Engineer: The target is a DUF1905 domain-containing protein from Cytophagales.

Target sequence: MEPTHTFQAQLEPGGPSFMPTQIVVVPPLVLEVLGGKATKRVTGTVNGHAVRLGLLPLPGGGRYLMFSKDLCSAAGIQLGQHLTITLAPDPQPDYVELPAELAEALEAWPEAEASFARHSGSMRRAMARHVASARQAETRARRAVELTERLALNGHPFRK

Starting minibinder: MSDEARNRKYDAEMAGNDDNSEGGPITWLILVISGYIIIAISQALIEILEEYKRRHGGENEAIDREVDLWITLNQQTIERMEKLLSLLLRN

Predicted starting complex, target first:
Amino acid sequence: MEPTHTFQAQLEPGGPSFMPTQIVVVPPLVLEVLGGKATKRVTGTVNGHAVRLGLLPLPGGGRYLMFSKDLCSAAGIQLGQHLTITLAPDPQPDYVELPAELAEALEAWPEAEASFARHSGSMRRAMARHVASARQAETRARRAVELTERLALNGHPFRK
Amino acid sequence: MSDEARNRKYDAEMAGNDDNSEGGPITWLILVISGYIIIAISQALIEILEEYKRRHGGENEAIDREVDLWITLNQQTIERMEKLLSLLLRN
């Protein structure tokens, strides 16, 4: 079991200029005890609310955590607030929770499922978010089927 | 830029984009129609291959194995496409 590391930090504006978001800059000493550059993802809590996030690089060095508006609402936190944050390295950094429509489509087509599994955790999360970000079930199903068909072309057993 | 940062940029660009450049209802219709067409072609191929087996089965073991493989592949294609169509048509 990896030890947890607790620190205080302020939720502040940041992230890419075309997508203003809410961030926490992780102190250098905390980054070091979390495993330095080898640790890409972390689990823990923000004011007791469970989180599972990627550590993102800052342009000038260091790393930060990005908090979506949905996460801020769920955790009851807002910009400017000082937060109690507990982190540990993610024991399964490649785990990706799939939206139901994508899971169903991949289950229907084994070659696509195998192709999906061969992608990196980061790419698998991107595909999952592409499906999950659609608000309408019909759109989620369409995105899932499109992705599944593209993945199947790469994984077809009788093609190069 | 890290893979996570790149993926967050993509997510930001696609947020709330249900009816945009992805084609929406027209793309859905194309997927449904092409699914039914693929099923119809696969069914026809199975019928052709099963007729071949009725007329020529047992004459060449290597050919028999190849014919059985193609029948199985087309049966699998039908099953897979039916599951995808079920997902598309659920709503």

Analyst: All structures and outcomes here are computed predictions, not measurements, and real binding may differ.

Engineer: Evaluate Arg90→Leu, in the binder's C-terminal loop: better binder, worse binder, or equivalent?

Analyst: A worse binder, as predicted. The swap trades a positive charge for a hydrophobic side chain, but neither version has a reliable placement on the target, so contacts cannot explain the drop. The starting design remains the parent sequence, the best so far and the basis for the next swap.

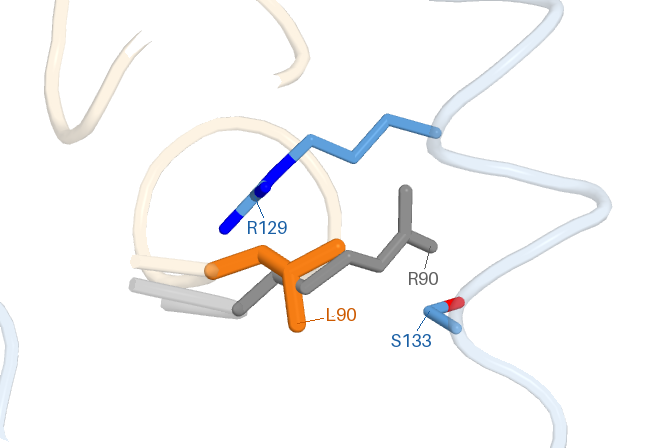
Binder Arg90→Leu near target Arg129 and Ser133, with the old binder overlaid on the new pose, the old side chain gray, the new one orange and target residues blue. Throughout, dashed lines are the polar contacts of just the one model drawn; some don't hold up in repeat predictions, and the text doesn't count them.

Engineer: Is the Arg90→Gln design worse at binding the target than the parent sequence?

Analyst: Yes, it is predicted to be worse, again with no dependable pose. Glutamine is polar but, like leucine, uncharged, so the charge may be what matters here. Arg90 stays.

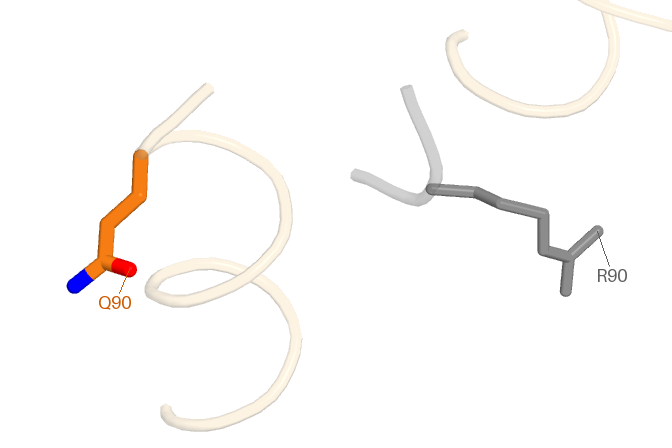
Binder Arg90→Gln, with the old binder overlaid on the new pose.

Engineer: Does the binder do worse than the parent sequence after Leu87→Asn, in its third helix?

Analyst: Yes, it is expected to bind worse, so Leu87 stays. Asparagine offers less hydrophobic surface and suits a helix less well. Either could matter, but the docking is too uncertain to say.

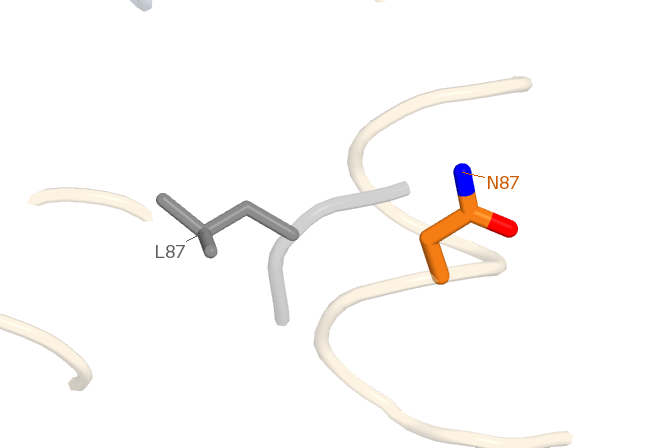
Binder Leu87→Asn, with the old binder overlaid on the new pose.

Engineer: How does Tyr10→Glu, in the binder's first helix, alter the interaction with the target?

Analyst: The predicted interaction is diminished. An aromatic ring gives way to an acid, with no trustworthy contacts to compare before or after. Tyr10 is kept.

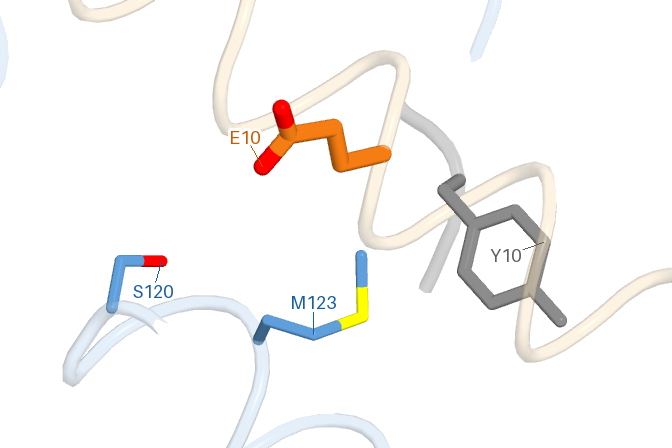
Binder Tyr10→Glu, overlaid in the new pose near target Ser120 and Met123.

Engineer: Which better describes Asp11→Glu, next along that helix: a stronger binder than the parent sequence, or a weaker one?

Analyst: A stronger binder in the prediction, and the previously uncertain pose becomes well defined. Glu11 rests against target Ala126 and Arg129, both in a helix, and forms a salt bridge with that arginine. The charge is unchanged, so the extra methylene probably gives the acid the reach it needs, though glutamate also favors helices more than aspartate does. This design becomes the parent sequence.

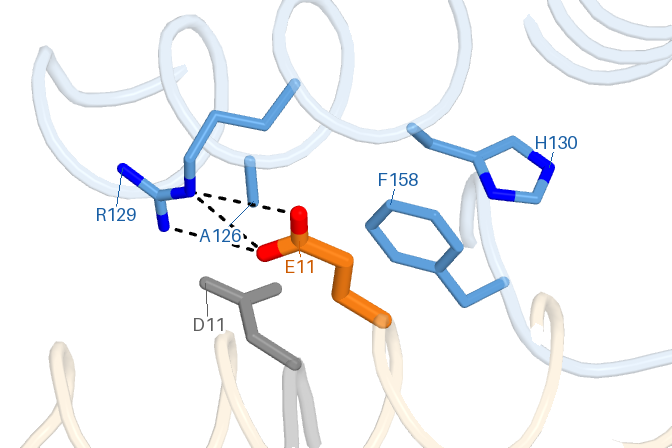
Binder Asp11→Glu, overlaid in the new pose with target Ala126, Arg129, His130 and Phe158.

Engineer: Evaluate Leu88→Ala, in the binder's third helix: better, worse, or equivalent?

Analyst: A far worse binder, by prediction. Leu88 lies against target Val145 and Arg142, while the alanine design has no clear placement. A lone methyl group is probably too small to cover that surface. Leu88 stays.

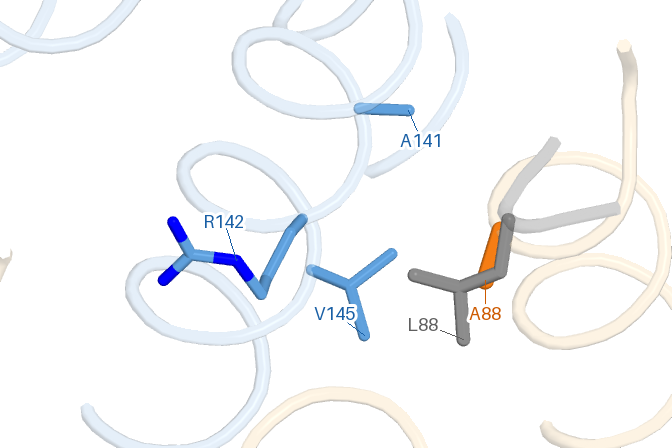
Binder Leu88→Ala with target Ala141, Arg142 and Val145.

Engineer: Is Arg80→Leu, earlier in the same helix, worse at binding than the parent sequence?

Analyst: Yes, it is modelled as far worse. Arg80 contacts target Trp109 and Pro110 and makes a salt bridge with target Glu111. With leucine, the whole pose becomes uncertain, so the loss cannot be pinned on any one contact. Arg80 stays.

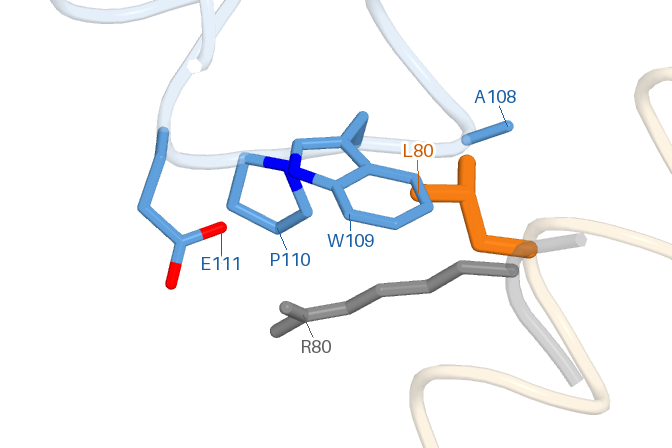
Binder Arg80→Leu, overlaid on the earlier pose with target Ala108, Trp109, Pro110 and Glu111.

Engineer: Is the binder worse than the parent sequence after Glu4→Val, in its first helix?

Analyst: No, it is predicted to bind about the same. Glu4 touches target Leu56, hydrogen-bonds to target Ser122 and forms a salt bridge with target Arg129. Valine keeps only the Leu56 contact. Perhaps those polar bonds barely repay the cost of pulling their partners out of water. The swap is not carried forward.

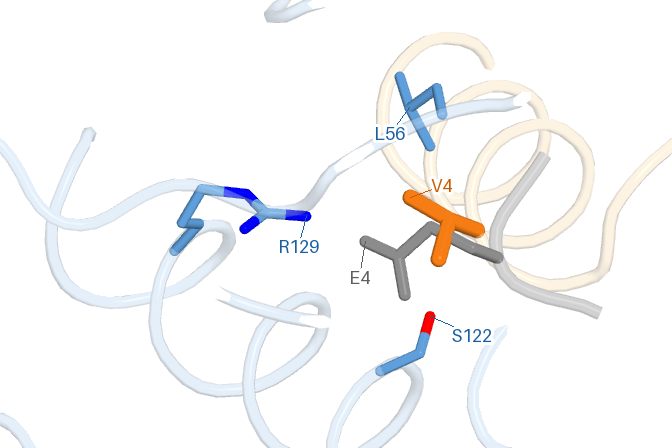
Binder Glu4→Val with target Leu56, Ser122 and Arg129.

Engineer: State how Glu11→Tyr alters the binder's interaction with the target.

Analyst: The computed interaction is greatly diminished. Glutamate's fit against target Ala126 and Arg129, salt bridge included, gives way to an unreliable pose. Aspartate is acidic but shorter, and tyrosine is bulky and neutral, which suggests that this site needs both the charge and a suitable length. Glu11 stays.

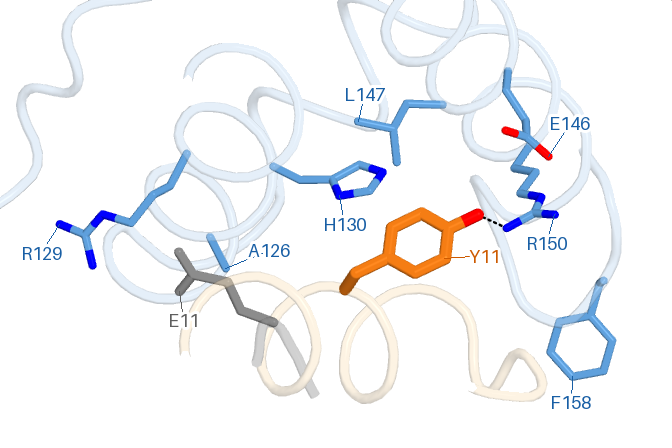
Binder Glu11→Tyr with target residues including Ala126, Arg129, His130 and Phe158.

Engineer: Is Arg8→Gln, also in the first helix, better described as a stronger binder than the parent sequence, or a weaker one?

Analyst: A weaker one, according to the prediction. Arg8 lies against target Met19, Met66 and Arg129, despite sharing a positive charge with the last. Glutamine removes that like-charge pairing, yet the binder no longer docks convincingly. The longer side chain's packing may outweigh the repulsion. Arg8 is kept.

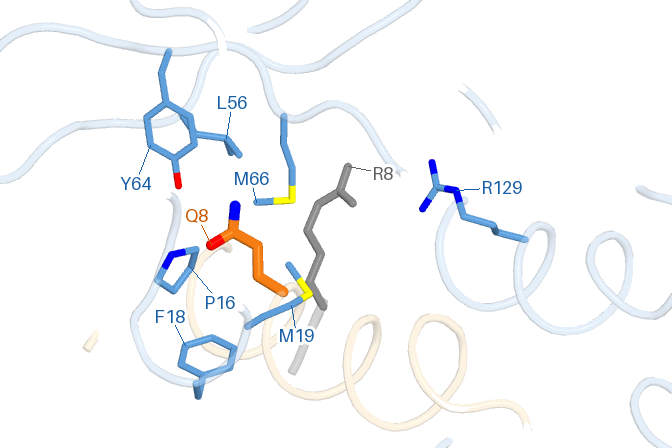
Binder Arg8→Gln with target residues including Phe18, Met19, Met66 and Arg129.

Engineer: Evaluate Arg80→Trp: better binder, worse binder, or equivalent?

Analyst: A far worse binder in the model. Where arginine meets target Trp109, Pro110 and Glu111, tryptophan yields no settled pose. A large ring fails to replace it just as leucine does, so a flexible, charged side chain may matter more than hydrophobic bulk. The parent sequence is unchanged.

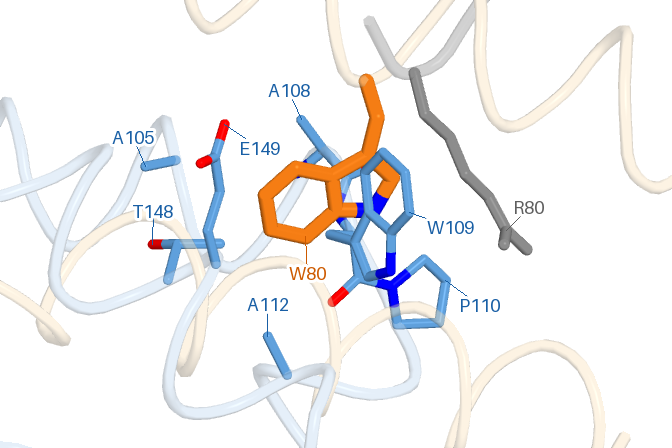
Binder Arg80→Trp, overlaid on the earlier pose with target residues including Ala108, Trp109 and Pro110.

Engineer: Is the Asp3→Glu design, altered at the start of the first helix, worse at binding than the parent sequence?

Analyst: No, it is predicted to be better. Asp3 only grazes target Ser122, whereas Glu3 sits against it and hydrogen-bonds to Ser120 in the adjoining target loop. Added reach at the same charge is a plausible reason. This design is the new parent sequence.

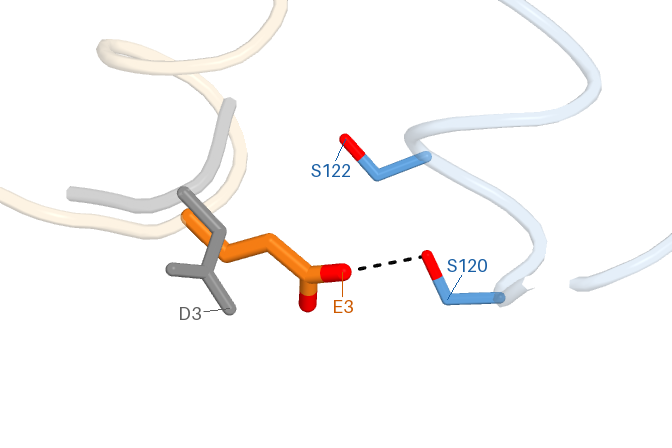
Binder Asp3→Glu with target Ser120 and Ser122.

Engineer: Does the binder fare worse than the parent sequence after Thr27→Arg, in its second helix?

Analyst: No, it is expected to bind far better. Thr27 touches target Arg142. Arginine keeps that contact and adds a salt bridge to Glu146, one turn along the same target helix, which apparently outweighs having two positive charges close together.

The binder's third helix also changes contacts. Its Leu84 now meets target Ala108, and its Leu87 meets target Glu104. Meanwhile binder Arg80 loses target Pro110 and Glu111, and binder Met81 leaves target Trp109, so the gain may not be purely local. Arg27 joins Glu3 and Glu11 in the parent sequence.

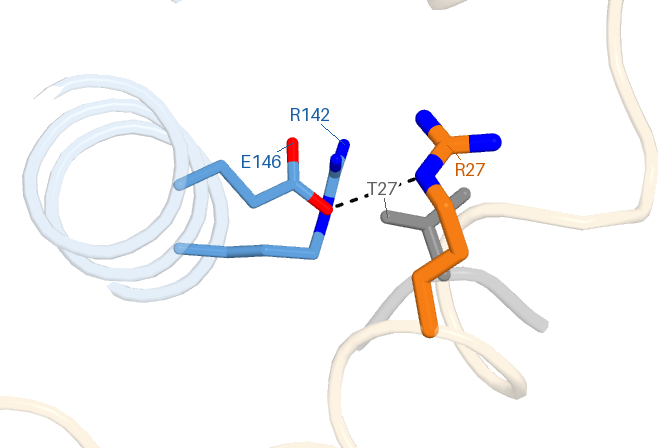
Binder Thr27→Arg with target Arg142 and Glu146.

Engineer: How does Tyr10→Arg alter the binder's interaction with the target?

Analyst: The modelled interaction is diminished. In the parent sequence, Tyr10 nestles against a target loop at His156, Phe158 and Arg159. Arginine keeps the first two and adds a hydrogen bond to His156, but loses Arg159. Elsewhere, binder Arg80 regains its salt bridge with target Glu111 and binder Leu84 reaches target Val145. These additions do not compensate, perhaps because a neutral ring suits that partly aromatic, partly positive loop better. Tyr10 stays.

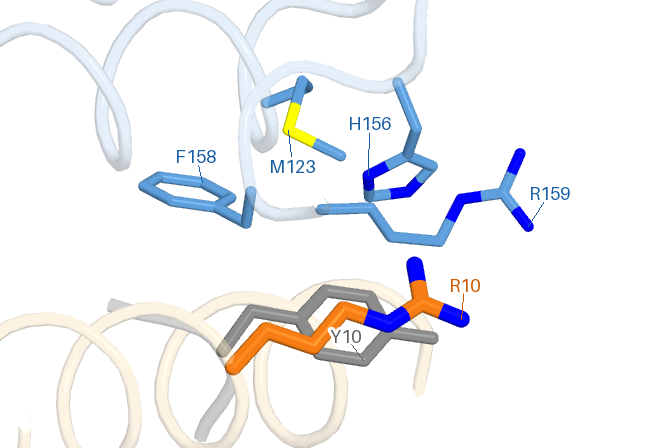
Binder Tyr10→Arg with target Met123, His156, Phe158 and Arg159.

Engineer: Which better describes Tyr10→Val: a stronger binder than the parent sequence, or a weaker one?

Analyst: A far weaker one, by prediction. Valine touches target Phe158 but misses His156 and Arg159. Binder Met14 also loses target His130, and binder Gly24 loses its backbone hydrogen bond to target Arg142. Together with the glutamate and arginine designs, this suggests that tyrosine's broad ring spans the loop and helps seat the rest of the binder. Tyr10 is retained.

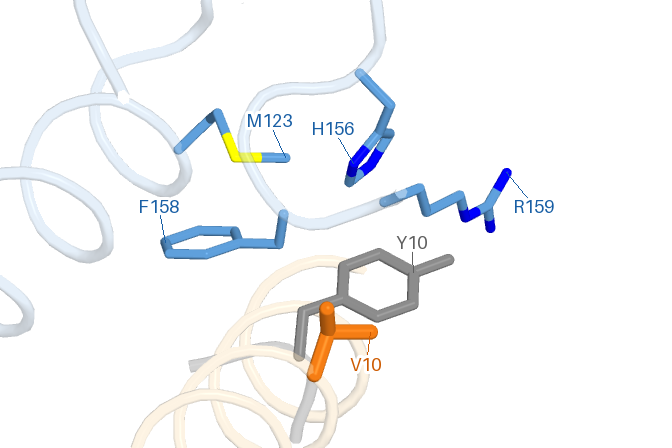
Binder Tyr10→Val with target Met123, His156, Phe158 and Arg159.

Engineer: Evaluate Arg27→Asp: better binder, worse binder, or equivalent?

Analyst: A far worse binder, as computed. Aspartate still touches target Arg142, but the salt bridge with target Glu146 becomes a close approach of two acids. Binder Asp19 loses its salt bridge to target Arg143, and target Arg142 loses both the backbone hydrogen bond from binder Gly24 and the packing of binder Trp28.

New contacts from binder Leu31 to target Arg142 and Glu146, and from binder Arg80 to target Pro110, do not rescue it. Positive arginine beats both neutral threonine and negative aspartate, which points to Glu146 setting the preference. Arg27 stays.

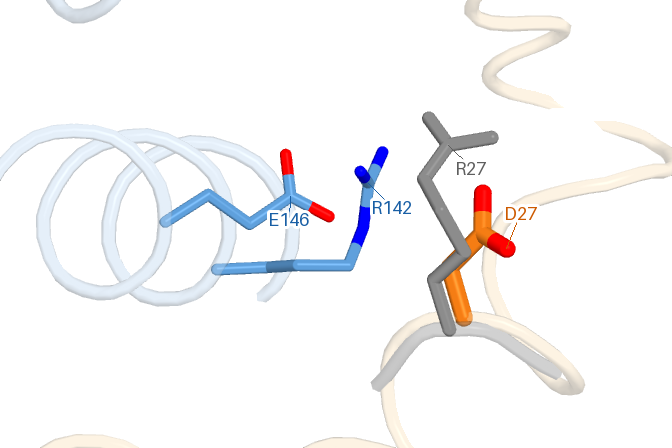
Binder Arg27→Asp with target Arg142 and Glu146.

Engineer: Is Lys83→Leu, in the binder's third helix, worse at binding than the parent sequence?

Analyst: Yes, it is predicted to be far worse. Both side chains rest on target Ala108. The leucine design even restores the contacts of binder Arg80 with target Pro110 and Glu111, and of binder Met81 with target Trp109. The contacts do not explain this result. Lys83 is kept.

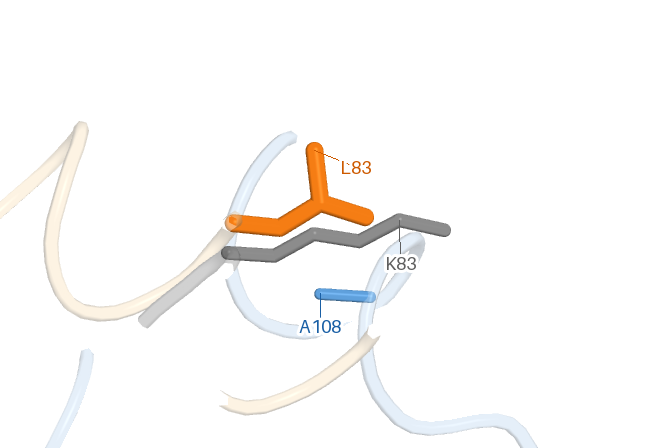
Binder Lys83→Leu with target Ala108.

Engineer: Is the binder worse after Arg80→Met than the parent sequence is?

Analyst: Yes, it is expected to bind far worse. Arg80 now touches only target Trp109, yet methionine, though also long and flexible, leaves the placement unresolved. This parent sequence has no salt bridge to target Glu111, so that bridge cannot explain why leucine, tryptophan and methionine all fall short. Arginine's charged tip may suit the tryptophan ring or support the binder's own fold, but neither is established. Arg80 stays.

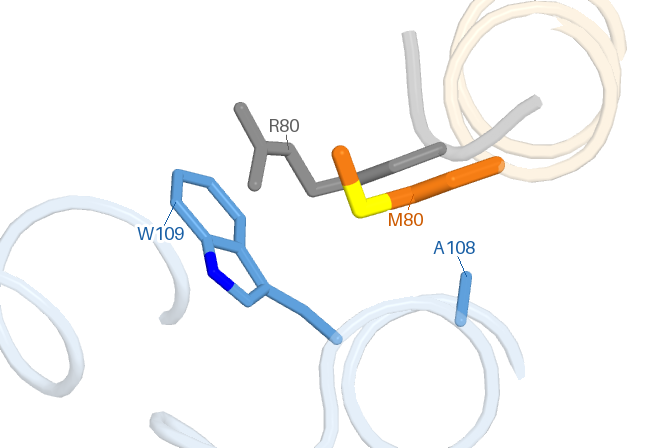
Binder Arg80→Met with target Ala108 and Trp109.

Engineer: Which design ranks best overall?

Analyst: The one carrying Asp3→Glu, Asp11→Glu and Thr27→Arg. It is predicted to bind far better than the starting design, with a confidently modelled interface.

Its sequence is: MSEEARNRKYEAEMAGNDDNSEGGPIRWLILVISGYIIIAISQALIEILEEYKRRHGGENEAIDREVDLWITLNQQTIERMEKLLSLLLRN

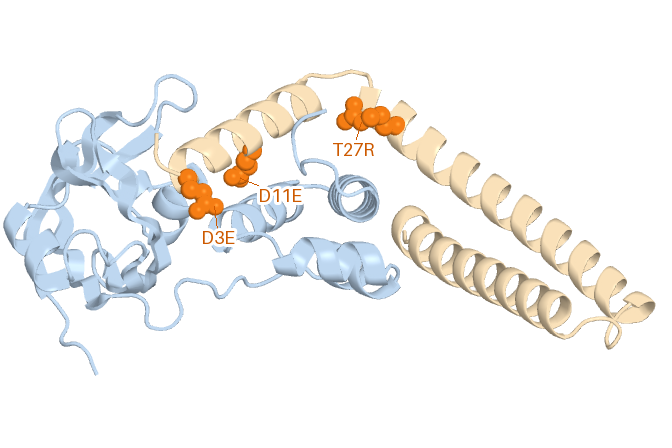
The whole final complex, with the target pale blue, the binder pale orange and the side chains that differ from the start as orange spheres.

Engineer: What does this target want from a binder?

Analyst: The predictions favor charged side chains long enough to reach their partners. On the binder's first helix, that means glutamate at position 11 for target Arg129 and at position 3 for target Ser120 and Ser122. On the second, it means arginine at 27 for target Glu146.

They also favor substantial packing surfaces: tyrosine at binder position 10 against target His156, Phe158 and Arg159, leucine at 88 against target Ala141 and Val145, and leucine at 87 around target Ala105 and Ala141. Binder Arg8, Arg80 and Lys83 beat every replacement tried, as does Arg90, which pairs with target Glu104 in the best design. Binder position 4 is more forgiving and accepts valine.

In the binder, the predictions argue against small side chains at 10 or 88, tyrosine at 11, aspartate at 27, and hydrophobic replacements at 80 or 83. Extra contacts or the removal of a like-charge pair do not by themselves ensure stronger predicted binding, so each side chain is best matched to its own patch of the target in charge, reach and shape.